A binder at this site has to reconcile different kinds of chemistry: an oily patch that needs covering, exposed loop backbone that needs hydrogen-bond partners, and acidic side chains that are costly to pull away from water. The target is an alpha/beta hydrolase family protein from Pseudomonadota, possibly a single domain of it, and the binder is a nanobody. All structures and binding outcomes here are computed, and none comes from an experiment.

Target sequence: MGGLGIQQALADAPARVQALVGVTPVPADGFAFDDAGWAFFSSAARDAAVRRAILDLTTGNRLTGVWLDAMVKSSLTHSDVEAFDAYLTAWAKTSIVERIQGQTLPVLVVAGEHDGAVSVETCKTTWLQHYPNARLEVMANAGHYPMDETPVALATVIEKFLREAVAA

Starting nanobody: EVQLLESGGGLVQPGGSLRLSCAASGRTISNYFTAWFRQAPGKERELVSEINFFGGITYADSVKGRFTISRDNSKNTLYLQMNSLKPEDTAVYYCNARRYYRGRRYPYWGQGTLVTVSS

Computed backbone of the complex, before any changes:
């Protein structure tokens, strides 16, 4: 979700942005889905079991039920259905590839080693092709949610990148 | 263990079509990242298209609108429909399946099938 929102802001006001960080970022042109896949994915706004299944799949089927249950509870507490629907729609259906291609600012792409949604290969084929000054960091022991899975390691990687980008 | 066997490559004229197939055996691939890669002479291997764990599809920019990836879970087979072929599409095409599970990565590759687009 954050990847599309950040790229839309960059396309609208490029002179104001000095660097970008994408944490497990969905490609700017989104994913294609068949009807069944979209129906499953989009029902997560109203179905905690679907949210749980997506969390399990996107973290590589490797985390405990207690962790998954806690993440589902947090997700339900911190987002309403309309906001969740809006984020899913923006995530899946927005394409801004032509508007952002050729931007030269420093970009860090962080991919989780076990991410079931956004692979390293997808990042290389999309983000690293669209941003000539992009770097890829693969986060060990993380899936799609390194901010919840490996928060200290993530912060370390981001801080190092930002210090280097500012110093340049 | 997963074994992948590609078929459907060959010689075709510019503007033509081919359909590649990748038959998987050993395990079902419905829970895998499944992908087509290609390697042209003198170039590095590149992702053409992939299907992620929940059915989301990515295409390389160079093939969007011309190529279609699909998966038939009942036949345990991955396909690549290639239309409007160009000489630049000439390459060895590889089927790939990857699973990340319990801290382990399980990448499987086919042997490749040659596609030549030439008059």
């Amino acid at each position: 979700m954050g990847g599309l929102g950040i790229q839309q802001a960059l396309a609208d006001a490029p002179a104001r942005v000095q660097a970008l960080v994408g944490v497990t970022p969905v490609p700017a042109d989104g994913f294609a889905f068949d009807d069944a896949g979209w129906a499953f994915f989009s029902s997560a706004a109203r179905d905690a079991a679907v949210r749980r299944a997506i969390l399990d799949l996107t973290t590589g089927n490797r985390l405990t039920g207690v962790w998954l249950d806690a993440m589902v509870k947090s997700s339900l507490t911190h987002s309403d259905v309309e906001a969740f629907d809006a984020y899913l729609t923006a995530w899946a259906k927005t394409s801004i590839v032509e508007r952002i291609q050729g931007q030269t600012l420093p970009v860090l792409v962080v991919a989780g080693e076990h991410d079931g949604a956004v692979s390293v290969e997808t990042c290389k084929t999309t983000w690293l092709q669209h941003y000539p000054n992009a770097r890829l960091e693969v986060m060990a022991n993380a899936g799609h949610y390194p901010m919840d899975e490996t928060p200290v390691a993530l912060a370390t990687v981001i801080e190092k990148f930002l210090r280097e980008a500012v110093a340049a | 263990e997963v074994q992948l066997l590609e078929s459907g490559g060959g010689l075709v004229q510019p503007g033509g079509s081919l359909r590649l197939s990748c038959a998987a055996s050993g395990r079902t691939i419905s829970n895998y990242f499944t992908a087509w890669f290609r390697q042209a002479p003198g170039k590095e291997r590149e992702l053409v298209s992939e299907i992620n764990f929940f059915g989301g599809i990515t295409y390389a920019d160079s093939v969007k609108g011309r190529f279609t990836i699909s998966r038939d879970n009942s036949k345990n087979t991955l396909y690549l429909q290639m239309n409007s072929l160009k000489p630049e599409d000439t390459a060895v095409y590889y089927c790939n399946a990857r699973r990340y599970y319990r801290g382990r990565r399980y990448p499987y590759w086919g042997q490749g099938t040659l596609v030549t687009v030439s008059s």

Numbering is sequential along each chain and follows no antibody scheme. Each mutant is made from the running best, initially the starting nanobody.

Is F54Q/G56Q/I57L/R98D predicted to give tighter binding, and so worth synthesizing? In the binder's CDR2, Phe54 rests against target Phe33, Phe41, Thr58, Trp91 and Ala117. Binder Gly56 grazes target Phe31 through Phe33, Ile57 shares a backbone hydrogen bond with target Ala32, and CDR3's Arg98 pairs with target Glu121.

Prediction: No, it is expected to bind far worse, and no reliable pose emerges. Putting polar glutamine into an oily patch is a plausible cause, though the changes cannot be separated.

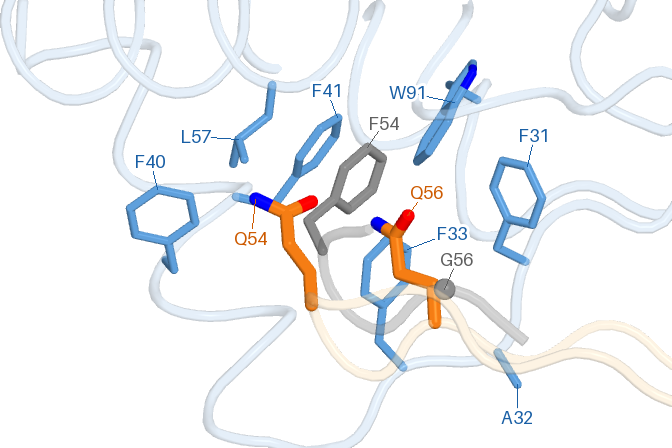
F54Q/G56Q overlaid on the earlier pose near target Phe31, Phe41 and Trp91, with old side chains gray, new ones orange and target residues blue. Here and below, any dashes link polar atoms that lie close in one sampled model; a bond that most other predictions lack is treated as absent in the text.

Does F33S/I57V/Y100H/R102F favor or disfavor predicted binding? Binder Phe33, in CDR1, lies against target Gly116 and Ser119, and binder Ile57 against target Ala32. In CDR3, Tyr100 meets target His114, while Arg102 skims target Gly60 and Arg62.

Prediction: It strongly disfavors binding. The mutant cannot be placed with confidence, but losing the ring that covers the target loop may contribute.

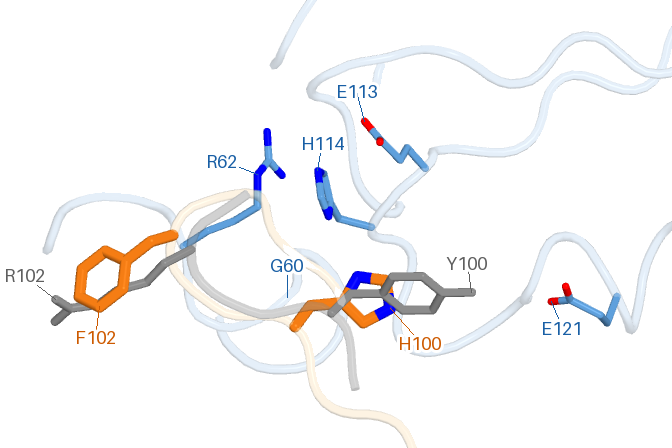
Y100H/R102F beside target Gly60, Arg62, Glu113 and His114.

Compared with the running best, does F54H improve computed binding? It replaces only the binder ring that sits among target Phe33, Phe41 and Trp91.

Prediction: No, binding declines sharply, leaving no dependable pose. Histidine is also flat and aromatic, so the patch probably needs phenylalanine's greater hydrophobicity or size.

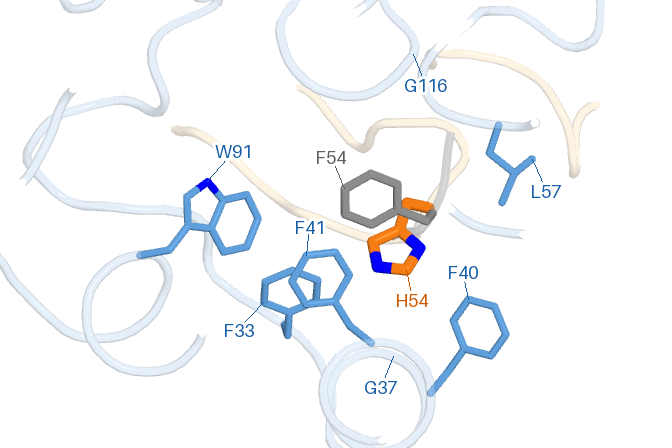
F54H overlaid on the earlier pose among target Phe33, Phe40, Phe41 and Trp91.

Would F53Y/G55N/G103Y/R105L be worth making? Binder Phe53 touches target Gly116 and bonds to its backbone, and binder Arg105 forms a salt bridge with target Glu121. Binder Gly55 brushes target Ala32 and Phe33, as binder Gly103 does target His114.

Prediction: No, much weaker binding is expected. With no trustworthy pose, crowding at binder position 55 and the missing salt bridge are only candidate explanations.

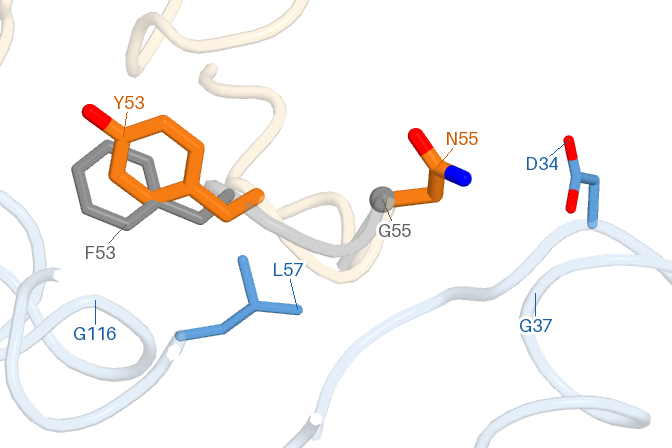
F53Y/G55N overlaid on the earlier pose near target Asp34, Gly37, Leu57 and Gly116.

Does G55T/Y59F/Y101K/R104H help or hinder modelled binding? These CDR2 and CDR3 residues make only glancing contacts: Gly55 with target Ala32 and Phe33, Tyr59 with target Thr125, Tyr101 with target Gly60 and Asn61, and Arg104 with target His114.

Prediction: It hinders binding greatly, and the complex is uncertain. Such light contacts do not explain the loss, although glycine may permit a CDR2 turn that branched threonine resists.

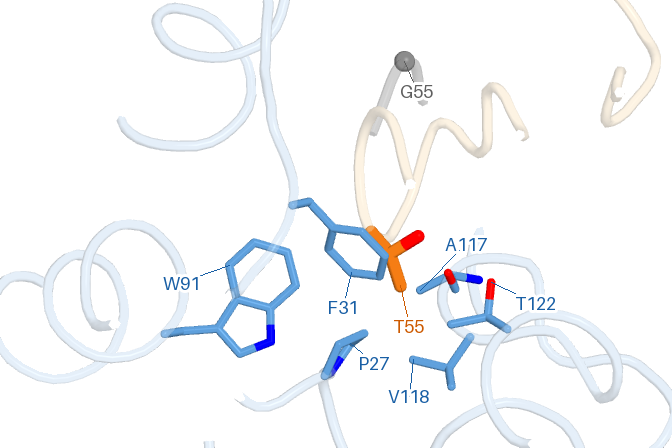
G55T overlaid on the earlier pose near target Phe31, Trp91, Ala117 and Val118.

Is F53M/G56M/G103Q predicted to bind more tightly than the running best? Binder Phe53 holds target Gly116, while binder Gly56 only just reaches target Phe31 through Phe33, and binder Gly103 skims target His114.

Prediction: Yes, computed binding improves, and this becomes the running best. Binder Met56 nestles against target Phe31, Phe33, Phe41 and Trp91. Met53 still touches target Gly116 without the backbone bond, and Gln103 finds no lasting partner. Binder Phe54 also gains target Gly116, and binder Thr58 meets target Thr122. Filling aromatic-lined space with flexible methionine is a plausible reason, but no mutant tests it alone.

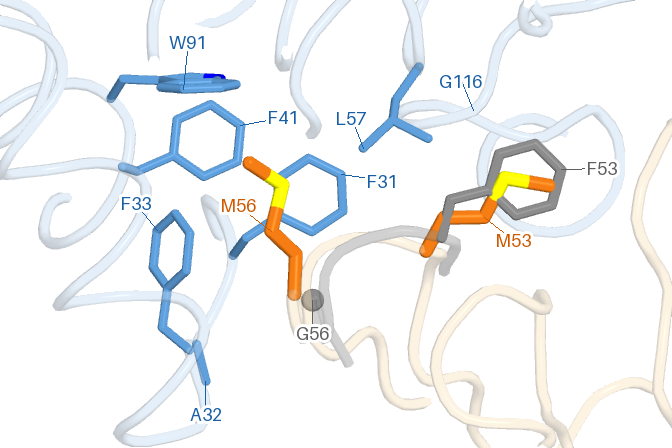
G56M/F53M with target Phe31, Phe33, Phe41, Trp91 and Gly116.

Is N52D/F54W/Y101F worth synthesizing? Binder Asn52 hydrogen-bonds to the backbone of target Ala117. Binder Phe54 now sits among target Phe40, Phe41, Ile54, Leu57 and Thr58, and binder Tyr101 shares a backbone bond with target Glu113.

Prediction: No, it is expected to bind far worse, with no convincing pose. Tryptophan may be too bulky, and aspartate's side chain cannot donate a hydrogen bond as asparagine's can.

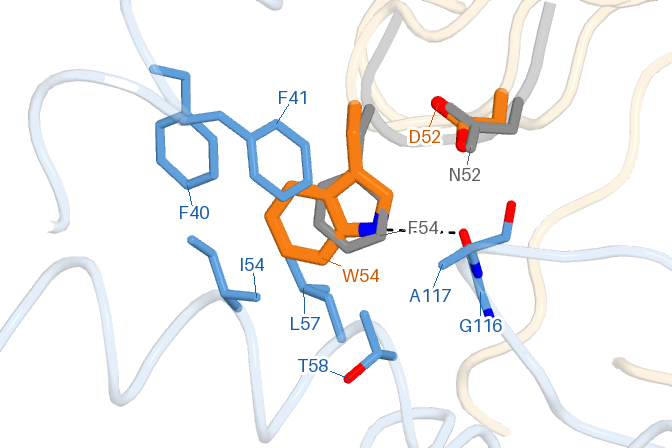
F54W/N52D beside target Phe40, Phe41, Leu57 and Ala117.

Is P107N expected to favor or disfavor binding? Binder Pro107, in CDR3, has no persistent contact with the target.

Prediction: It favors binding and is carried forward. Asn107 has no steady partner either, but binder Arg102 gains a backbone bond with target Gly60, and binder Arg105 a salt bridge with target Glu113. Binder Phe54 and Tyr100 lose contact with target Gly116 and Gly60, respectively. The benefit seems indirect, perhaps because removing proline's constraint lets the loop resettle.

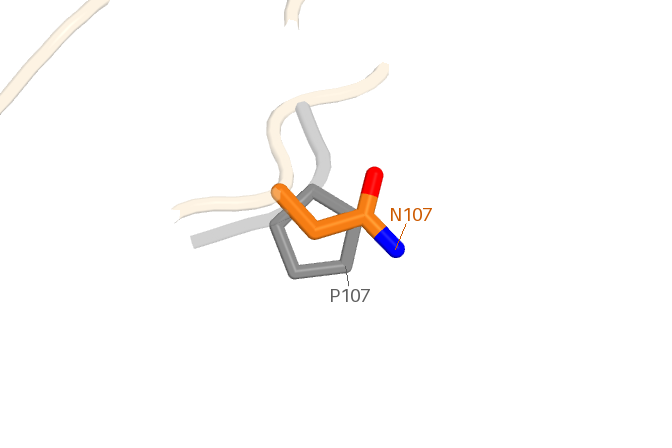
P107N, with no target residue near enough to draw.

Does G55E/T58S/Y100P/Y101F improve on the running best? Binder Gly55 now shares a backbone bond with target Asp34, and binder Thr58 hydrogen-bonds to target Thr122. Binder Tyr100 and Tyr101 lean on target His114 and Asn61, respectively.

Prediction: No, binding falls steeply and no pose is credible. Glutamate near target Asp34 could be repelled, while proline removes an aromatic contact and may distort CDR3.

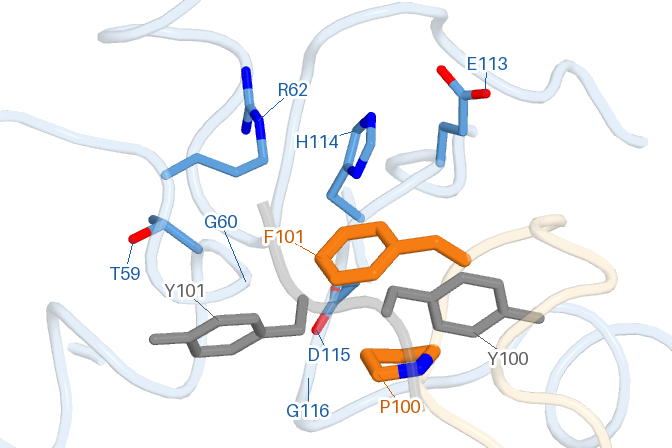
Y101F/Y100P overlaid on the earlier pose near target Gly60, Arg62, Glu113 and His114.

Judging by predicted binding, is T58R/Y59Q/Y101K/R102D worth making? Binder Thr58 bonds to target Thr122, and its neighbor Tyr59 grazes target Thr125. Binder Tyr101 touches target Asn61, while binder Arg102 bonds to the backbone of target Gly60 and Asn61.

Prediction: No, it is expected to bind much more weakly. Its placement is unresolved, but long arginine may not fit where threonine sits, and the altered charges could disturb CDR3.

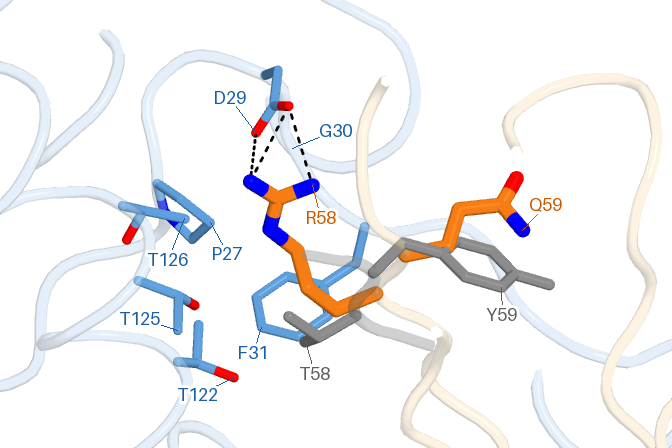
T58R/Y59Q near target Asp29, Phe31, Thr122 and Thr125.

Which way does I29F/I57L/R98D/Q103G move computed binding? Binder Ile57 touches target Ala32 and bonds to its backbone, and binder Arg98 rests against target Glu121. Binder Ile29, in CDR1, and Gln103 have no regular target partners.

Prediction: It favors binding and becomes the running best. In the binder, Leu57 and Gly103 make only faint contacts, and Phe29 and Asp98 none that last. Binder Phe33 gains target Val118, while Met56 loses target Phe41 and Arg105 its bridge to target Glu113. Better seating of binder Phe33 may help, but the contacts do not clearly explain the gain.

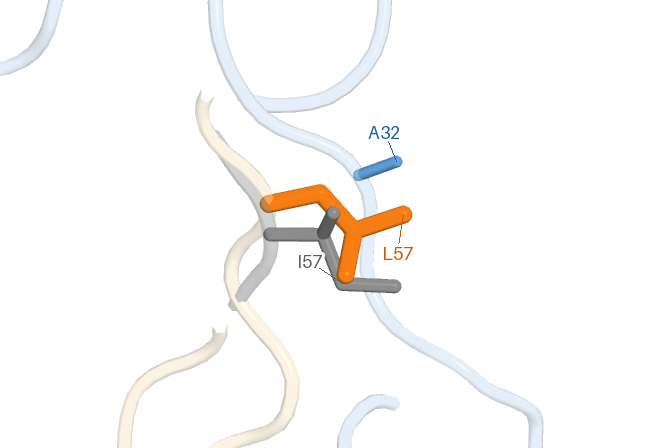
I57L next to target Ala32.

Is predicted binding better with N52H/F54W/Y100F/G103Y than with the running best? Binder Asn52 bonds to target Ala117, and binder Phe54 occupies the oily patch. Binder Tyr100 hydrogen-bonds to target Glu113, and binder Gly103 brushes target Arg62 and His114.

Prediction: No, it is far weaker. His52 keeps the bond and adds one to target Thr122, and Tyr103 meets target Arg62. However, Trp54 loses target Thr58 and Ala117, Phe100 lacks the bond to target Glu113, and binder Arg102 slips off target Asn61. A poorly fitting larger ring and a missing hydroxyl may outweigh the additions.

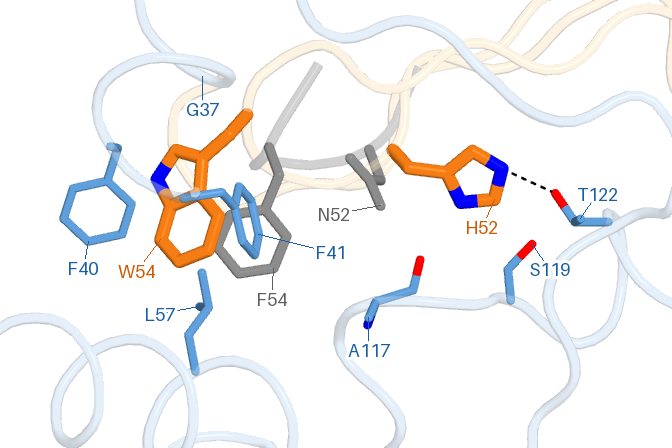
F54W/N52H among target Phe40, Phe41, Ala117 and Thr122.

Does F33Y/Y101R/G103R merit synthesis? Binder Phe33 now spans target Asp115 through Ser119, binder Tyr101 rests on target Asn61, and binder Gly103 skims target Arg62 and His114.

Prediction: No, its modelled binding is far worse. Tyr33 hydrogen-bonds to the target loop's backbone but no longer packs against its Ala117 and Val118. Neither new arginine gets a firm hold, and binder positions 101 and 102 stop packing against target Asn61. The new bonds may not repay the lost packing.

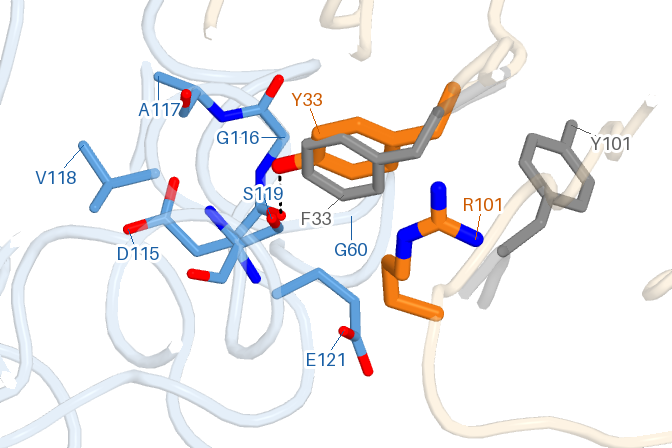
F33Y/Y101R with target Gly60, Asp115 through Ser119, and Glu121.

Is F33D/F54A/G55L expected to strengthen or weaken binding? Binder Phe33 covers the target loop around Gly116, binder Phe54 fills the oily patch, and binder Gly55 lightly meets target Ala32 through Asp34.

Prediction: It weakens binding severely. Asp33 hardly reaches the loop, Ala54 retains only target Phe41, and Leu55 touches target Gly37. Binder Glu50, Thr58 and Arg102 lose contacts too. Removing both rings probably strips away much of the buried nonpolar surface.

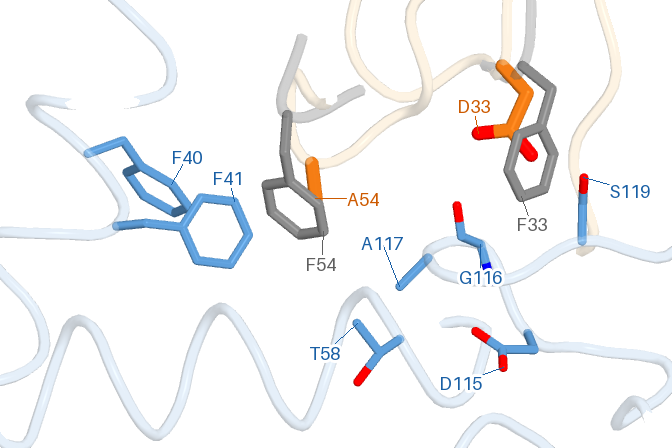
F54A/F33D near target Phe40, Phe41, Gly116 and Ser119.

Is F29H/T34I/T58V/D98E predicted to bind better than the running best? Binder Thr58 touches and hydrogen-bonds to target Thr122, whereas binder Phe29, Thr34 and Asp98 make no sustained contact.

Prediction: No, binding is on a par, so the running best stays. Val58 keeps the packing without the hydrogen bond, and binder Arg71 gains a salt bridge with target Asp34. Valine's similar shape may suffice, or the new bridge may offset a loss.

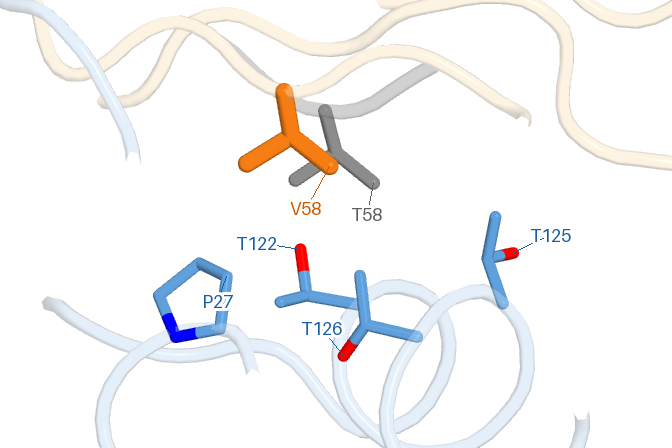
T58V beside target Pro27, Thr122, Thr125 and Thr126.

Is F33Y/Y100K/R102H/G103F favorable or unfavorable for computed binding? Binder Phe33 lies along target Asp115 through Ser119. In CDR3, Tyr100 engages target Glu113 and His114, Arg102 holds target Gly60 and Asn61, and Gly103 grazes target Arg62.

Prediction: It is unfavorable and is not kept. Tyr33 bonds along the target loop's backbone but again gives up packing on its Ala117 and Val118. Lys100 and His102 retain their predecessors' partners, Phe103 meets target Arg62, and binder Met56 reaches target Phe41 and Trp91. The contacts leave the decline unexplained, though burying more polar groups may cost more than their bonds return.

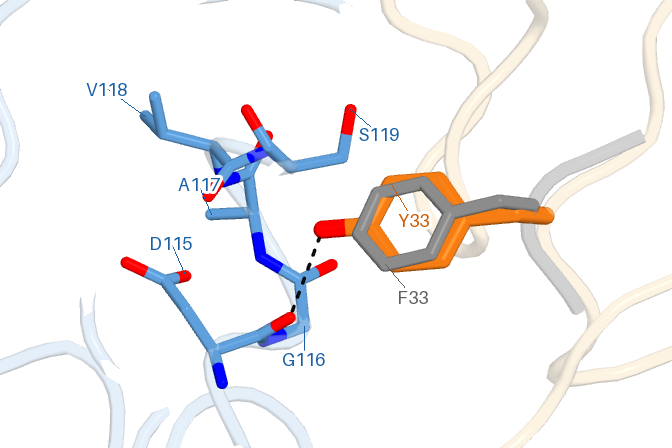
F33Y against target Asp115 through Ser119.

The best design overall comes from the I29F/I57L/R98D/Q103G mutant and differs from the start by I29F/F53M/G56M/I57L/R98D/P107N, with position 103 back at glycine. It is predicted to bind far better than the starting nanobody, with moderate confidence in the modelled interface.

Final sequence: EVQLLESGGGLVQPGGSLRLSCAASGRTFSNYFTAWFRQAPGKERELVSEINMFGMLTYADSVKGRFTISRDNSKNTLYLQMNSLKPEDTAVYYCNADRYYRGRRYNYWGQGTLVTVSS

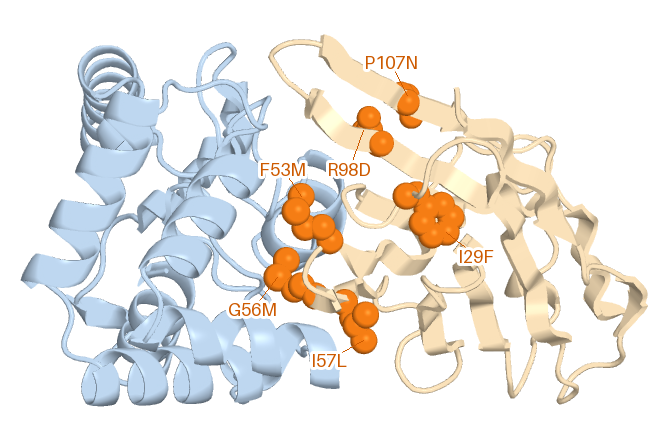
The whole final complex, with the target pale blue, the binder pale orange and side chains that differ from the start as orange spheres.

The predictions favor a hydrophobic CDR2, above all binder Phe54 against target Phe40, Phe41, Ile54 and Leu57. Histidine there is damaging by itself, and every mutant with glutamine, alanine or tryptophan there also fares badly. Methionines at binder positions 53 and 56 suit the neighboring surface, though they arrive together. Binder Gly55 seems best left alone, and binder Phe33 best kept nonpolar over target Asp115 through Ser119, both on evidence from combined changes.

Around this core, the models favor polar partners: binder Glu50 for target Ser119 and Thr122, Asn52 for the backbone of target Ala117, and Lys64 for target Asp29. In CDR3, they keep Tyr100 against target Glu113 and His114, and Arg99, Tyr101 and Arg102 around target Asn61. Asparagine is preferred to proline at binder position 107, while the starting salt bridges to target Glu121 appear dispensable. The predictions argue against resizing the central rings, making them polar, or trading their close packing for extra hydrogen bonds.